# Fitting a minibinder to the TRUD domain

The target is the TRUD domain of tRNA pseudouridine synthase D from Haemophilus influenzae, an enzyme that converts uridine to pseudouridine in tRNA. The site combines a helical surface, where greasy and positively charged side chains mingle, with a neighboring strand.

Target sequence: GFPNYFTEQRFGREGHNLTQALRWAQGEIKVKDRKKRSFYLSAARSEIFNLVVAARIAKGATNQVLPNDIVQLAGSHSWFKADEKEDLNALQVRLENQDILLTAPLIGEDILAASDIENEIVNQHSVFDPLMKQERMKAARRPLLMKAKGFSWAFEL

Starting 81-residue minibinder: YKVRIRIFNVDGELVYDDTYDIDEEDVDYFFQNHLVTFAYDLVQKIDPDVLGSGEVTVEADLFDDDGEQVAPRRTLYIQVN

Co-folded model of the target and the binder:
Amino acid sequence: GFPNYFTEQRFGREGHNLTQALRWAQGEIKVKDRKKRSFYLSAARSEIFNLVVAARIAKGATNQVLPNDIVQLAGSHSWFKADEKEDLNALQVRLENQDILLTAPLIGEDILAASDIENEIVNQHSVFDPLMKQERMKAARRPLLMKAKGFSWAFEL
Amino acid sequence: YKVRIRIFNVDGELVYDDTYDIDEEDVDYFFQNHLVTFAYDLVQKIDPDVLGSGEVTVEADLFDDDGEQVAPRRTLYIQVN
């Protein structure tokens, strides 16, 4: 990859698709076309994910396990919450050893509460909750950091 | 503009091929912020028996209204368990 050739992008930029997604969620328009429905739903999910990433960058918390973070086991689709039962210092060592990954959410009807940074942003966008239920969108976790390889991106489903 | 999305299963077989109209004002946002999530959501909807377990490939190509490709192909690799 060539990470130094891209200017850092400001997360949370508005576009037409995101504006339409919001209007749909607020009941201002009806969206019957399946392709547009898919487009608008993923735009909303992507925006909120990116806002969480941006908030962690702004707080300097992209390499720090926060209380109640939902973390993913490296090389696996398994994740767990760093709740009060967990030793955050031990989890921090595991993060530094690349045994676990920090994540951010793709919203969905079954989204779990997580860190305060994440919860604030997710709760600010609760207007989308009825759509997530209507369209049966499942919440997911995605690693904070993107690996670029010829504009490629690796995920576990 | 139009975006063509193709998805190849773990065996390299084409299992999804569709084209989406995209307004000029959304092109940068789509490729910088939206594409990965859009691809992820599409992959989740494909029958697991058709998709397989392993690495799948998603290609996104941008065309103008005359059908000319106007940006380099974007390729995503998604691990499916």

All structures and binding outcomes here are computed predictions, with no measurements behind them.

Initially, the binder's first helix lies across target F39, S42, R45 and S46. Its second strand meets target K35, and its fourth pairs with the target strand from W153 to L157. Each mutant is made from, and compared with, the parent: the best design so far.

## The helix and its flanking strands

The first mutant changes D to E at position 23, Q to R at position 32 and H to M at position 34, and we'd expect stronger binding than the parent's. On the binder's helix, M34 gives up histidine's hydrogen bonds but still rests against target F39, S42 and A43. Flexible, nonpolar methionine may suit that patch. Neither loop residue E23 nor helix residue R32 holds a lasting contact with the target, though they could contribute. All three mutations carry forward.

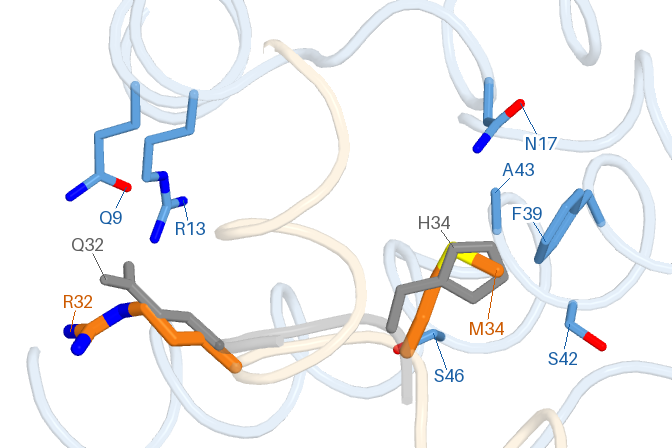
H to M at position 34 and Q to R at position 32, with old side chains gray, new ones orange, and target residues including F39, S42 and A43 blue. Each close-up shows one of several predicted models, with close polar atoms joined by dashes; the text counts only contacts that most of the models share.

With T to Q at position 19, T to H at position 37 and Q to H at position 79, modelled binding drops. Binder Q19 keeps its backbone hydrogen bond to target K35, but the bulkier H37 loses threonine's bond to target R142. Binder H79 stops pairing with target F155 and L157, and the binder shifts. Either loss could matter, and the parent stays.

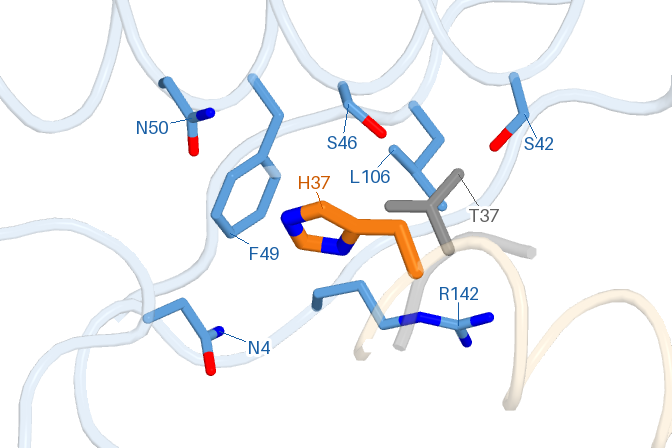
T to H at position 37, with target S46, F49, L106 and R142.

Changing N to L at position 33, M to W at position 34 and Q to N at position 79 weakens predicted binding. Binder L33 cannot make asparagine's side-chain hydrogen bond to target N50, while N79 preserves the strand pairing. Binder W34 reaches further, to target N17 and S46, but binder Y29 loses its bond to target E47. The larger ring may not repay these losses, and the mutant is dropped.

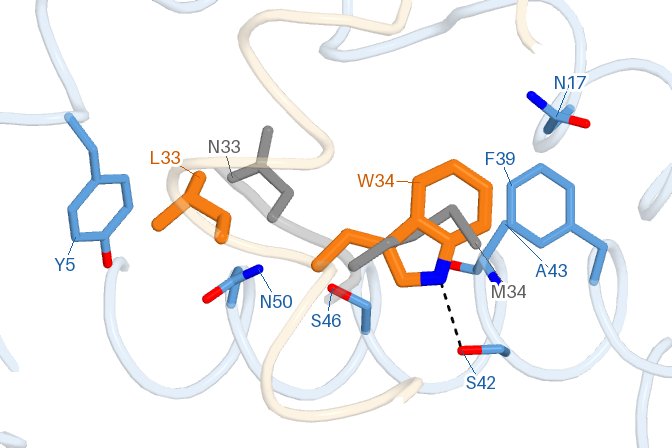
M to W at position 34 and N to L at position 33, with target F39, S42 and N50.

For predicted binding, the combination of F to W at position 38, Y to V at position 77 and I to W at position 78 is highly detrimental. In the parent, F38 nestles against target S38, F39 and S42, while Y77 and I78 line the target strand. The tryptophans may be too large, but the mutant cannot be placed reliably enough to tell. It is discarded.

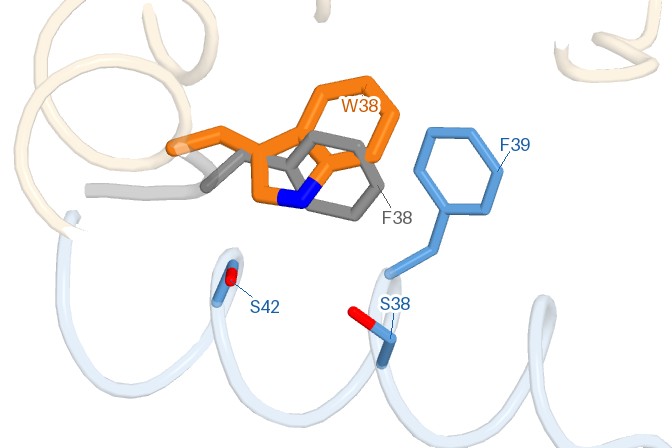
F to W at position 38, with target S38, F39 and S42.

For V to P at position 36 with T to D at position 37, we'd expect far weaker binding. The parent's V36 touches target R142, M146 and F155, and its T37 sits against target L106. No dependable arrangement emerges for the mutant. Proline can disturb a helix and burying aspartate is costly, but neither effect is isolated here. The parent stands.

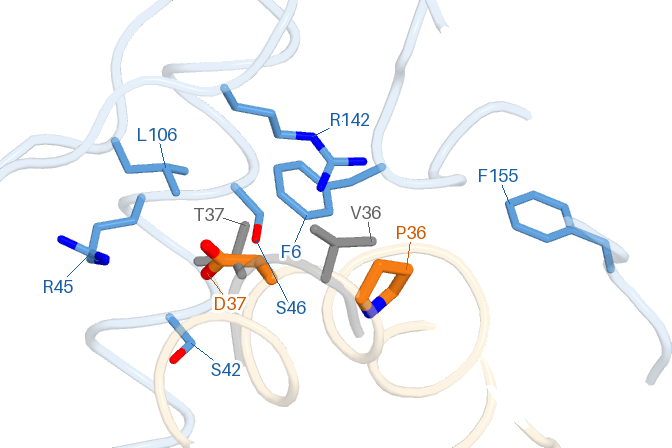
T to D at position 37 and V to P at position 36, with target L106, R142 and F155.

After P to E at position 72, L to I at position 76 and Q to V at position 79, modelled binding probably falls, so the parent remains. Binder loop position 72, previously free, pairs its backbone with target W153. Meanwhile binder I76 moves to target F151, and V79 loses its pairing with target F155 and L157. This looks like strand pairing relocated without benefit.

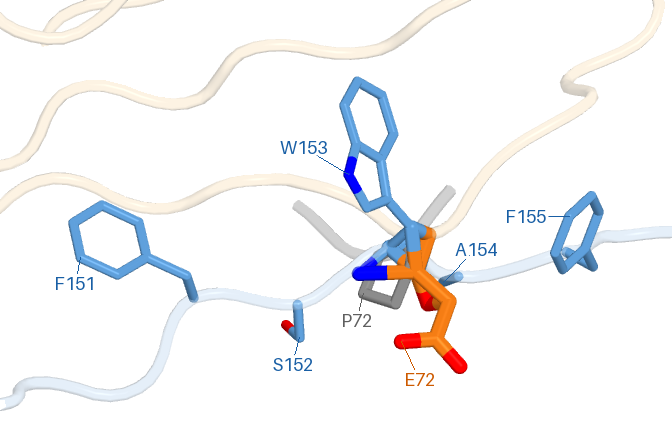
P to E at position 72, with target F151 through F155.

## The helix face and its edges

Changing T to V at position 37 and Y to E at position 40 strengthens predicted binding. Binder V37 stays against target S42 and L106 but lacks threonine's hydrogen bond to target R142. Binder E40 forms a salt bridge with that arginine, replacing tyrosine's contacts with target R142, F155 and L157, and the binder shifts. The pair plausibly divides the work, one covering nonpolar surface and the other matching charge. Both join the parent.

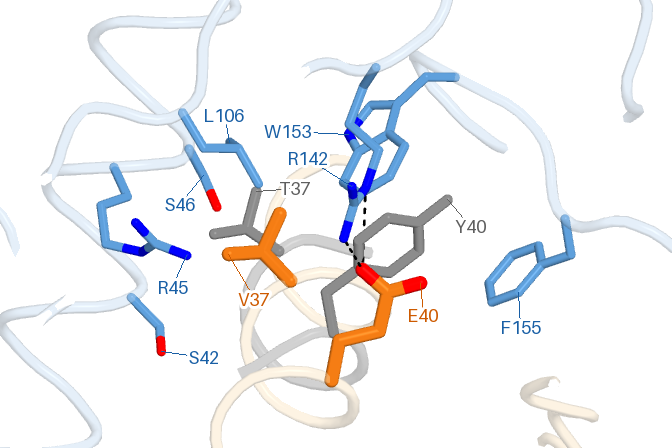
T to V at position 37 and Y to E at position 40, with target S42, L106 and R142.

As far as computed binding goes, Y to N at position 29, R to T at position 73 and Q to L at position 79 are together detrimental. The short N29 on the binder's helix loses tyrosine's contacts with target E14, L18 and E47. Binder loop position 73 stays free, and L79 only grazes target H77 and F155. The binder also moves, leaving the cause unclear. None is kept.

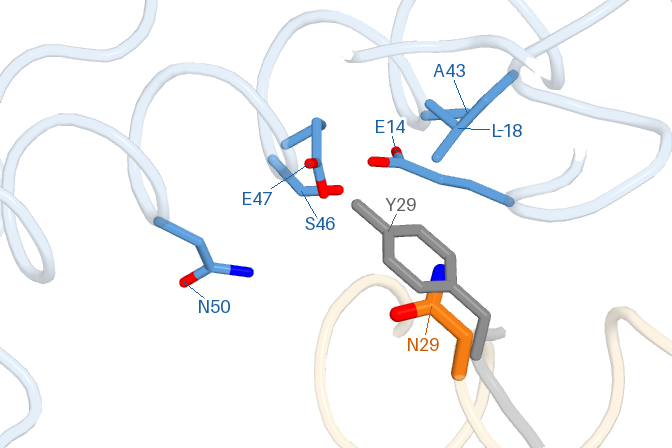
Y to N at position 29, with target E14, L18 and E47.

For F to W at position 30 with R to K at position 32, we'd expect much weaker binding, and the parent stays. Binder W30 meets target F39 just as phenylalanine did, while K32 leaves target S152 for F6 and F11. Binder E25 and D26 lose some contacts around target G15 to N17. The bigger ring may disturb the fit, but the contacts don't explain so large a drop.

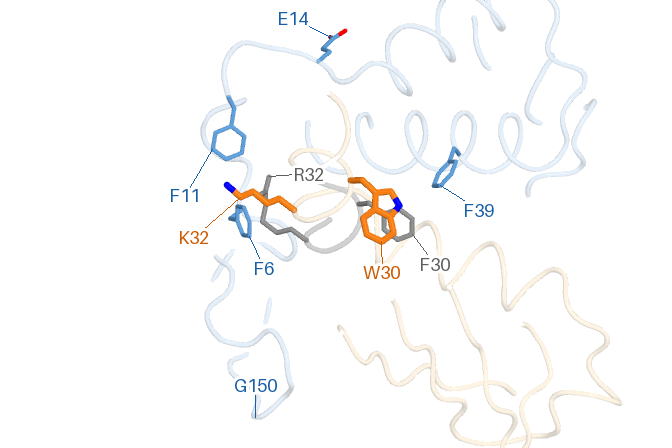
R to K at position 32 and F to W at position 30, with target F6, F11 and F39.

With Y to K at position 16 and V to P at position 36, modelled binding declines. Binder position 16, on the second strand and formerly out of contact, now brings a positive charge near target R34, which may repel it. Binder P36 loses valine's contact with target W153, and binder D18 loses its salt bridge to target K35. The mutant is set aside.

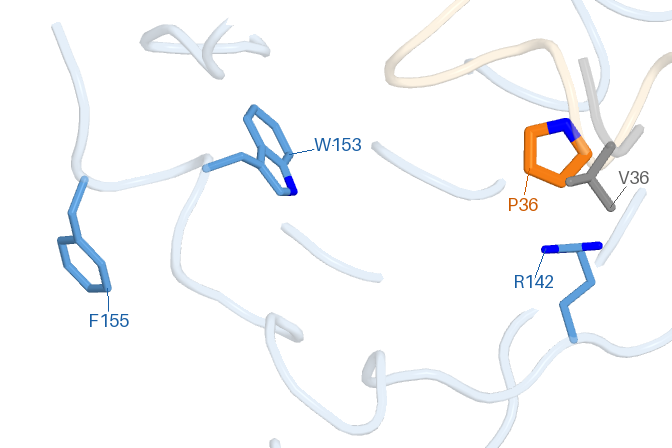
V to P at position 36, with target R142, W153 and F155.

Changing Y to W at position 29 and D to V at position 41 greatly weakens predicted binding. Binder W29 bonds to target E14 instead of E47. Binder V41 finds target L41 and M137 but forfeits aspartate's salt bridge to target R45 and hydrogen bond to S42, and the binder shifts. Greasy contact may be a poor substitute for those polar partners. The parent is retained.

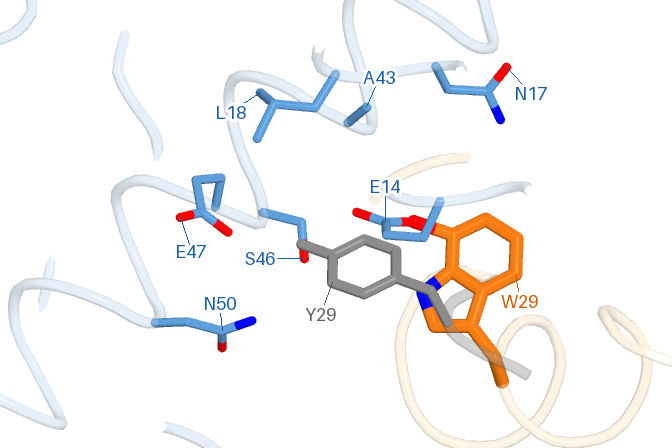
Y to W at position 29, with target E14, L18 and E47.

For expected affinity, F to L at position 30, V to W at position 36 and F to Q at position 38 are severely detrimental together. The parent's F30 and F38 both lean on target F39, and its V36 meets target W153. Removing both rings while adding bulk nearby could spoil that fit, although this mutant's placement is too uncertain to say. It goes no further.

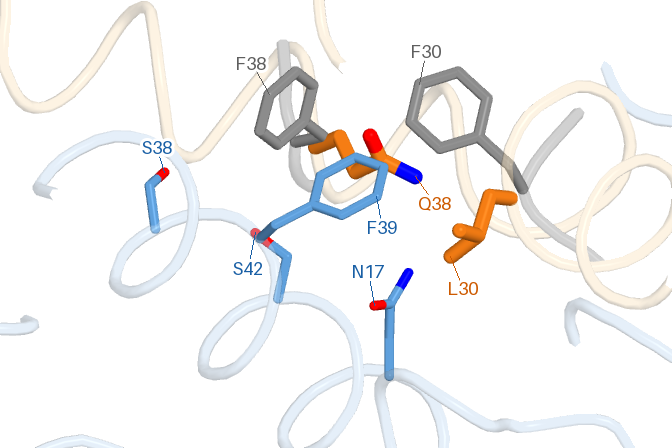
F to Q at position 38 and F to L at position 30, with target S38, F39 and S42.

For I to F at position 22, R to M at position 32 and M to V at position 34, we'd expect weaker binding. Binder F22, on the second strand, and V34 keep their predecessors' partners, including target F39, while M32 finds target Y5. The binder shifts, and its Y20 loses target F39. Side-chain shape may matter here, beyond simple greasiness. The parent is unchanged.

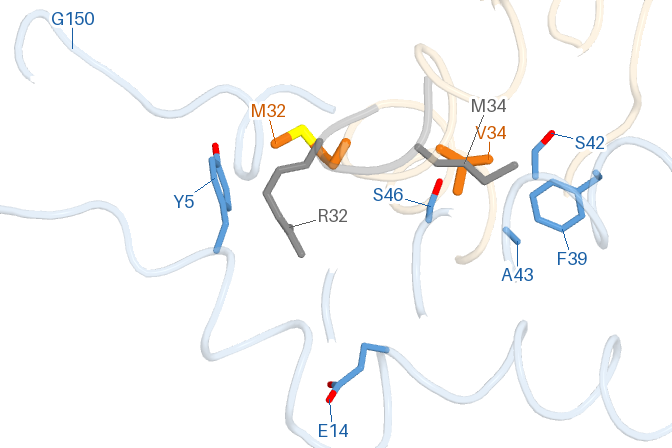
M to V at position 34 and R to M at position 32, with target Y5, F39 and A43.

With Y to N at position 29, V to P at position 36 and K to Q at position 45, modelled binding rises slightly. Binder N29 again loses tyrosine's contacts, P36 trades target W153 for F155, and Q45, further along the helix, gives up a hydrogen bond to target S38. As the binder resettles, its N33 meets target N50 and its V37 meets target S46, perhaps offsetting the losses. All three carry forward. N29 and P36 both appeared in poorer mutants, so their company seems to matter.

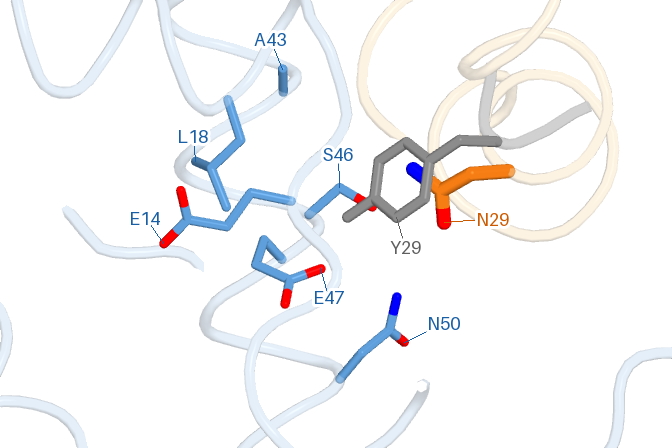
Y to N at position 29, with target E14, E47 and N50.

## The fourth strand and the middle of the helix

Changing E to N at position 23 and T to F at position 75 weakens predicted binding. Binder N23 still touches target H16. On the binder's fourth strand, F75 replaces glancing contacts with backbone hydrogen bonds to target F151 and S152. However, binder E25 lets go of target H16 and binder N33 of target N50, which may outweigh the gain. Neither mutation is kept.

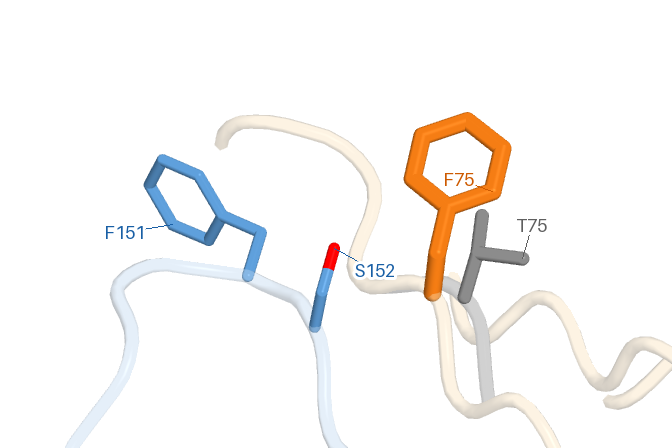
T to F at position 75, with target F151 and S152.

As for computed binding, M to F at position 34, V to T at position 37 and E to Y at position 40 are strongly detrimental together. Binder F34 touches the same residues as methionine. Binder T37 regains its hydrogen bond to target R142, but Y40 exchanges the salt bridge for contacts with target L106, A140 and L157. This supports the parent's V37 and E40, though the ring at position 34 may share the blame. The parent stays.

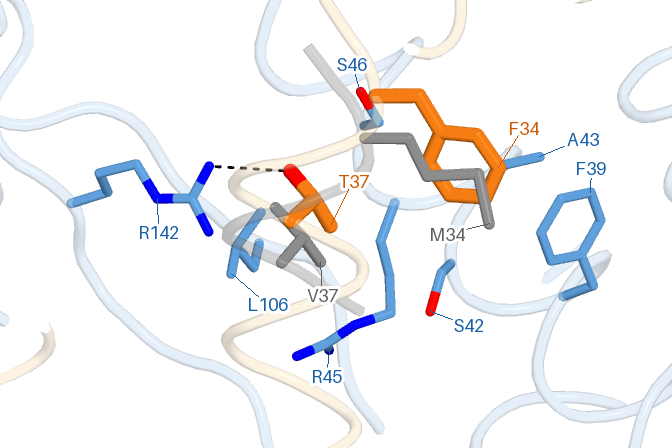
V to T at position 37 and M to F at position 34, with target F39, L106 and R142.

For N to Y at position 33 with F to M at position 38, we'd expect binding on par with the parent's. Binder Y33 keeps target N50, reaches target F11 and adds hydrogen bonds to target Y5 and S46. Binder M38 holds target F39 and S42 but loses S38. The changes may cancel or may each matter little, and the parent is kept.

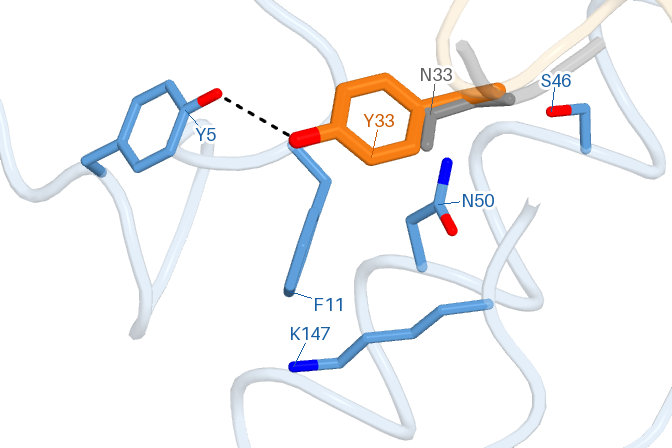
N to Y at position 33, with target Y5, F11, S46 and N50.

## The whole interface

The best design carries E23, N29, R32, M34, P36, V37, E40 and Q45. Its interface is modelled with confidence, and it is predicted to bind far better than the starting design.

Final sequence: YKVRIRIFNVDGELVYDDTYDIEEEDVDNFFRNMLPVFAEDLVQQIDPDVLGSGEVTVEADLFDDDGEQVAPRRTLYIQVN

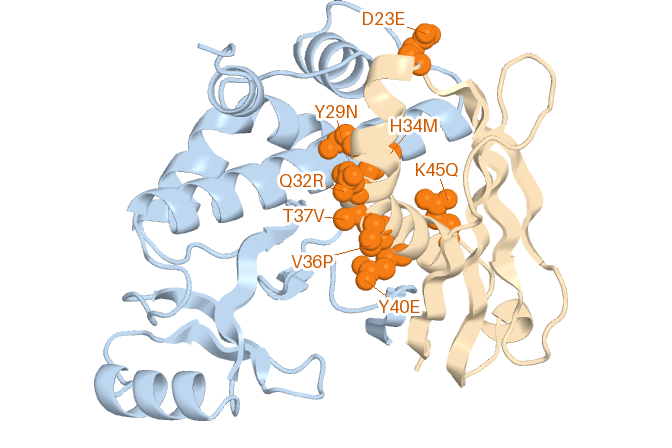
The final complex, with the target pale blue, the binder pale orange and side chains that differ from the start as orange spheres.

Because the mutations came in groups, single-position preferences are inferences. The predictions favor a nonpolar binder surface around target F39, built from Y20, F30, M34 and F38, with methionine at position 38 tolerated alongside Y33. They favor a compact V37 against target L106, and acidic side chains at binder positions 40 and 41 to meet target R142 and R45. At the edges, binder D18 pairs with target K35, binder E25 and D26 hold the region around target H16, and binder Y77 and Q79 bond to the target strand through their backbones.

The predictions argue against tryptophan at binder positions 30, 34 and 38, histidine or aspartate at 37, loss of either acid at 40 or 41, and positive charge near target R34. Overall, they favor a snug, charge-matched helix face over extra bulk or new contacts at the rim.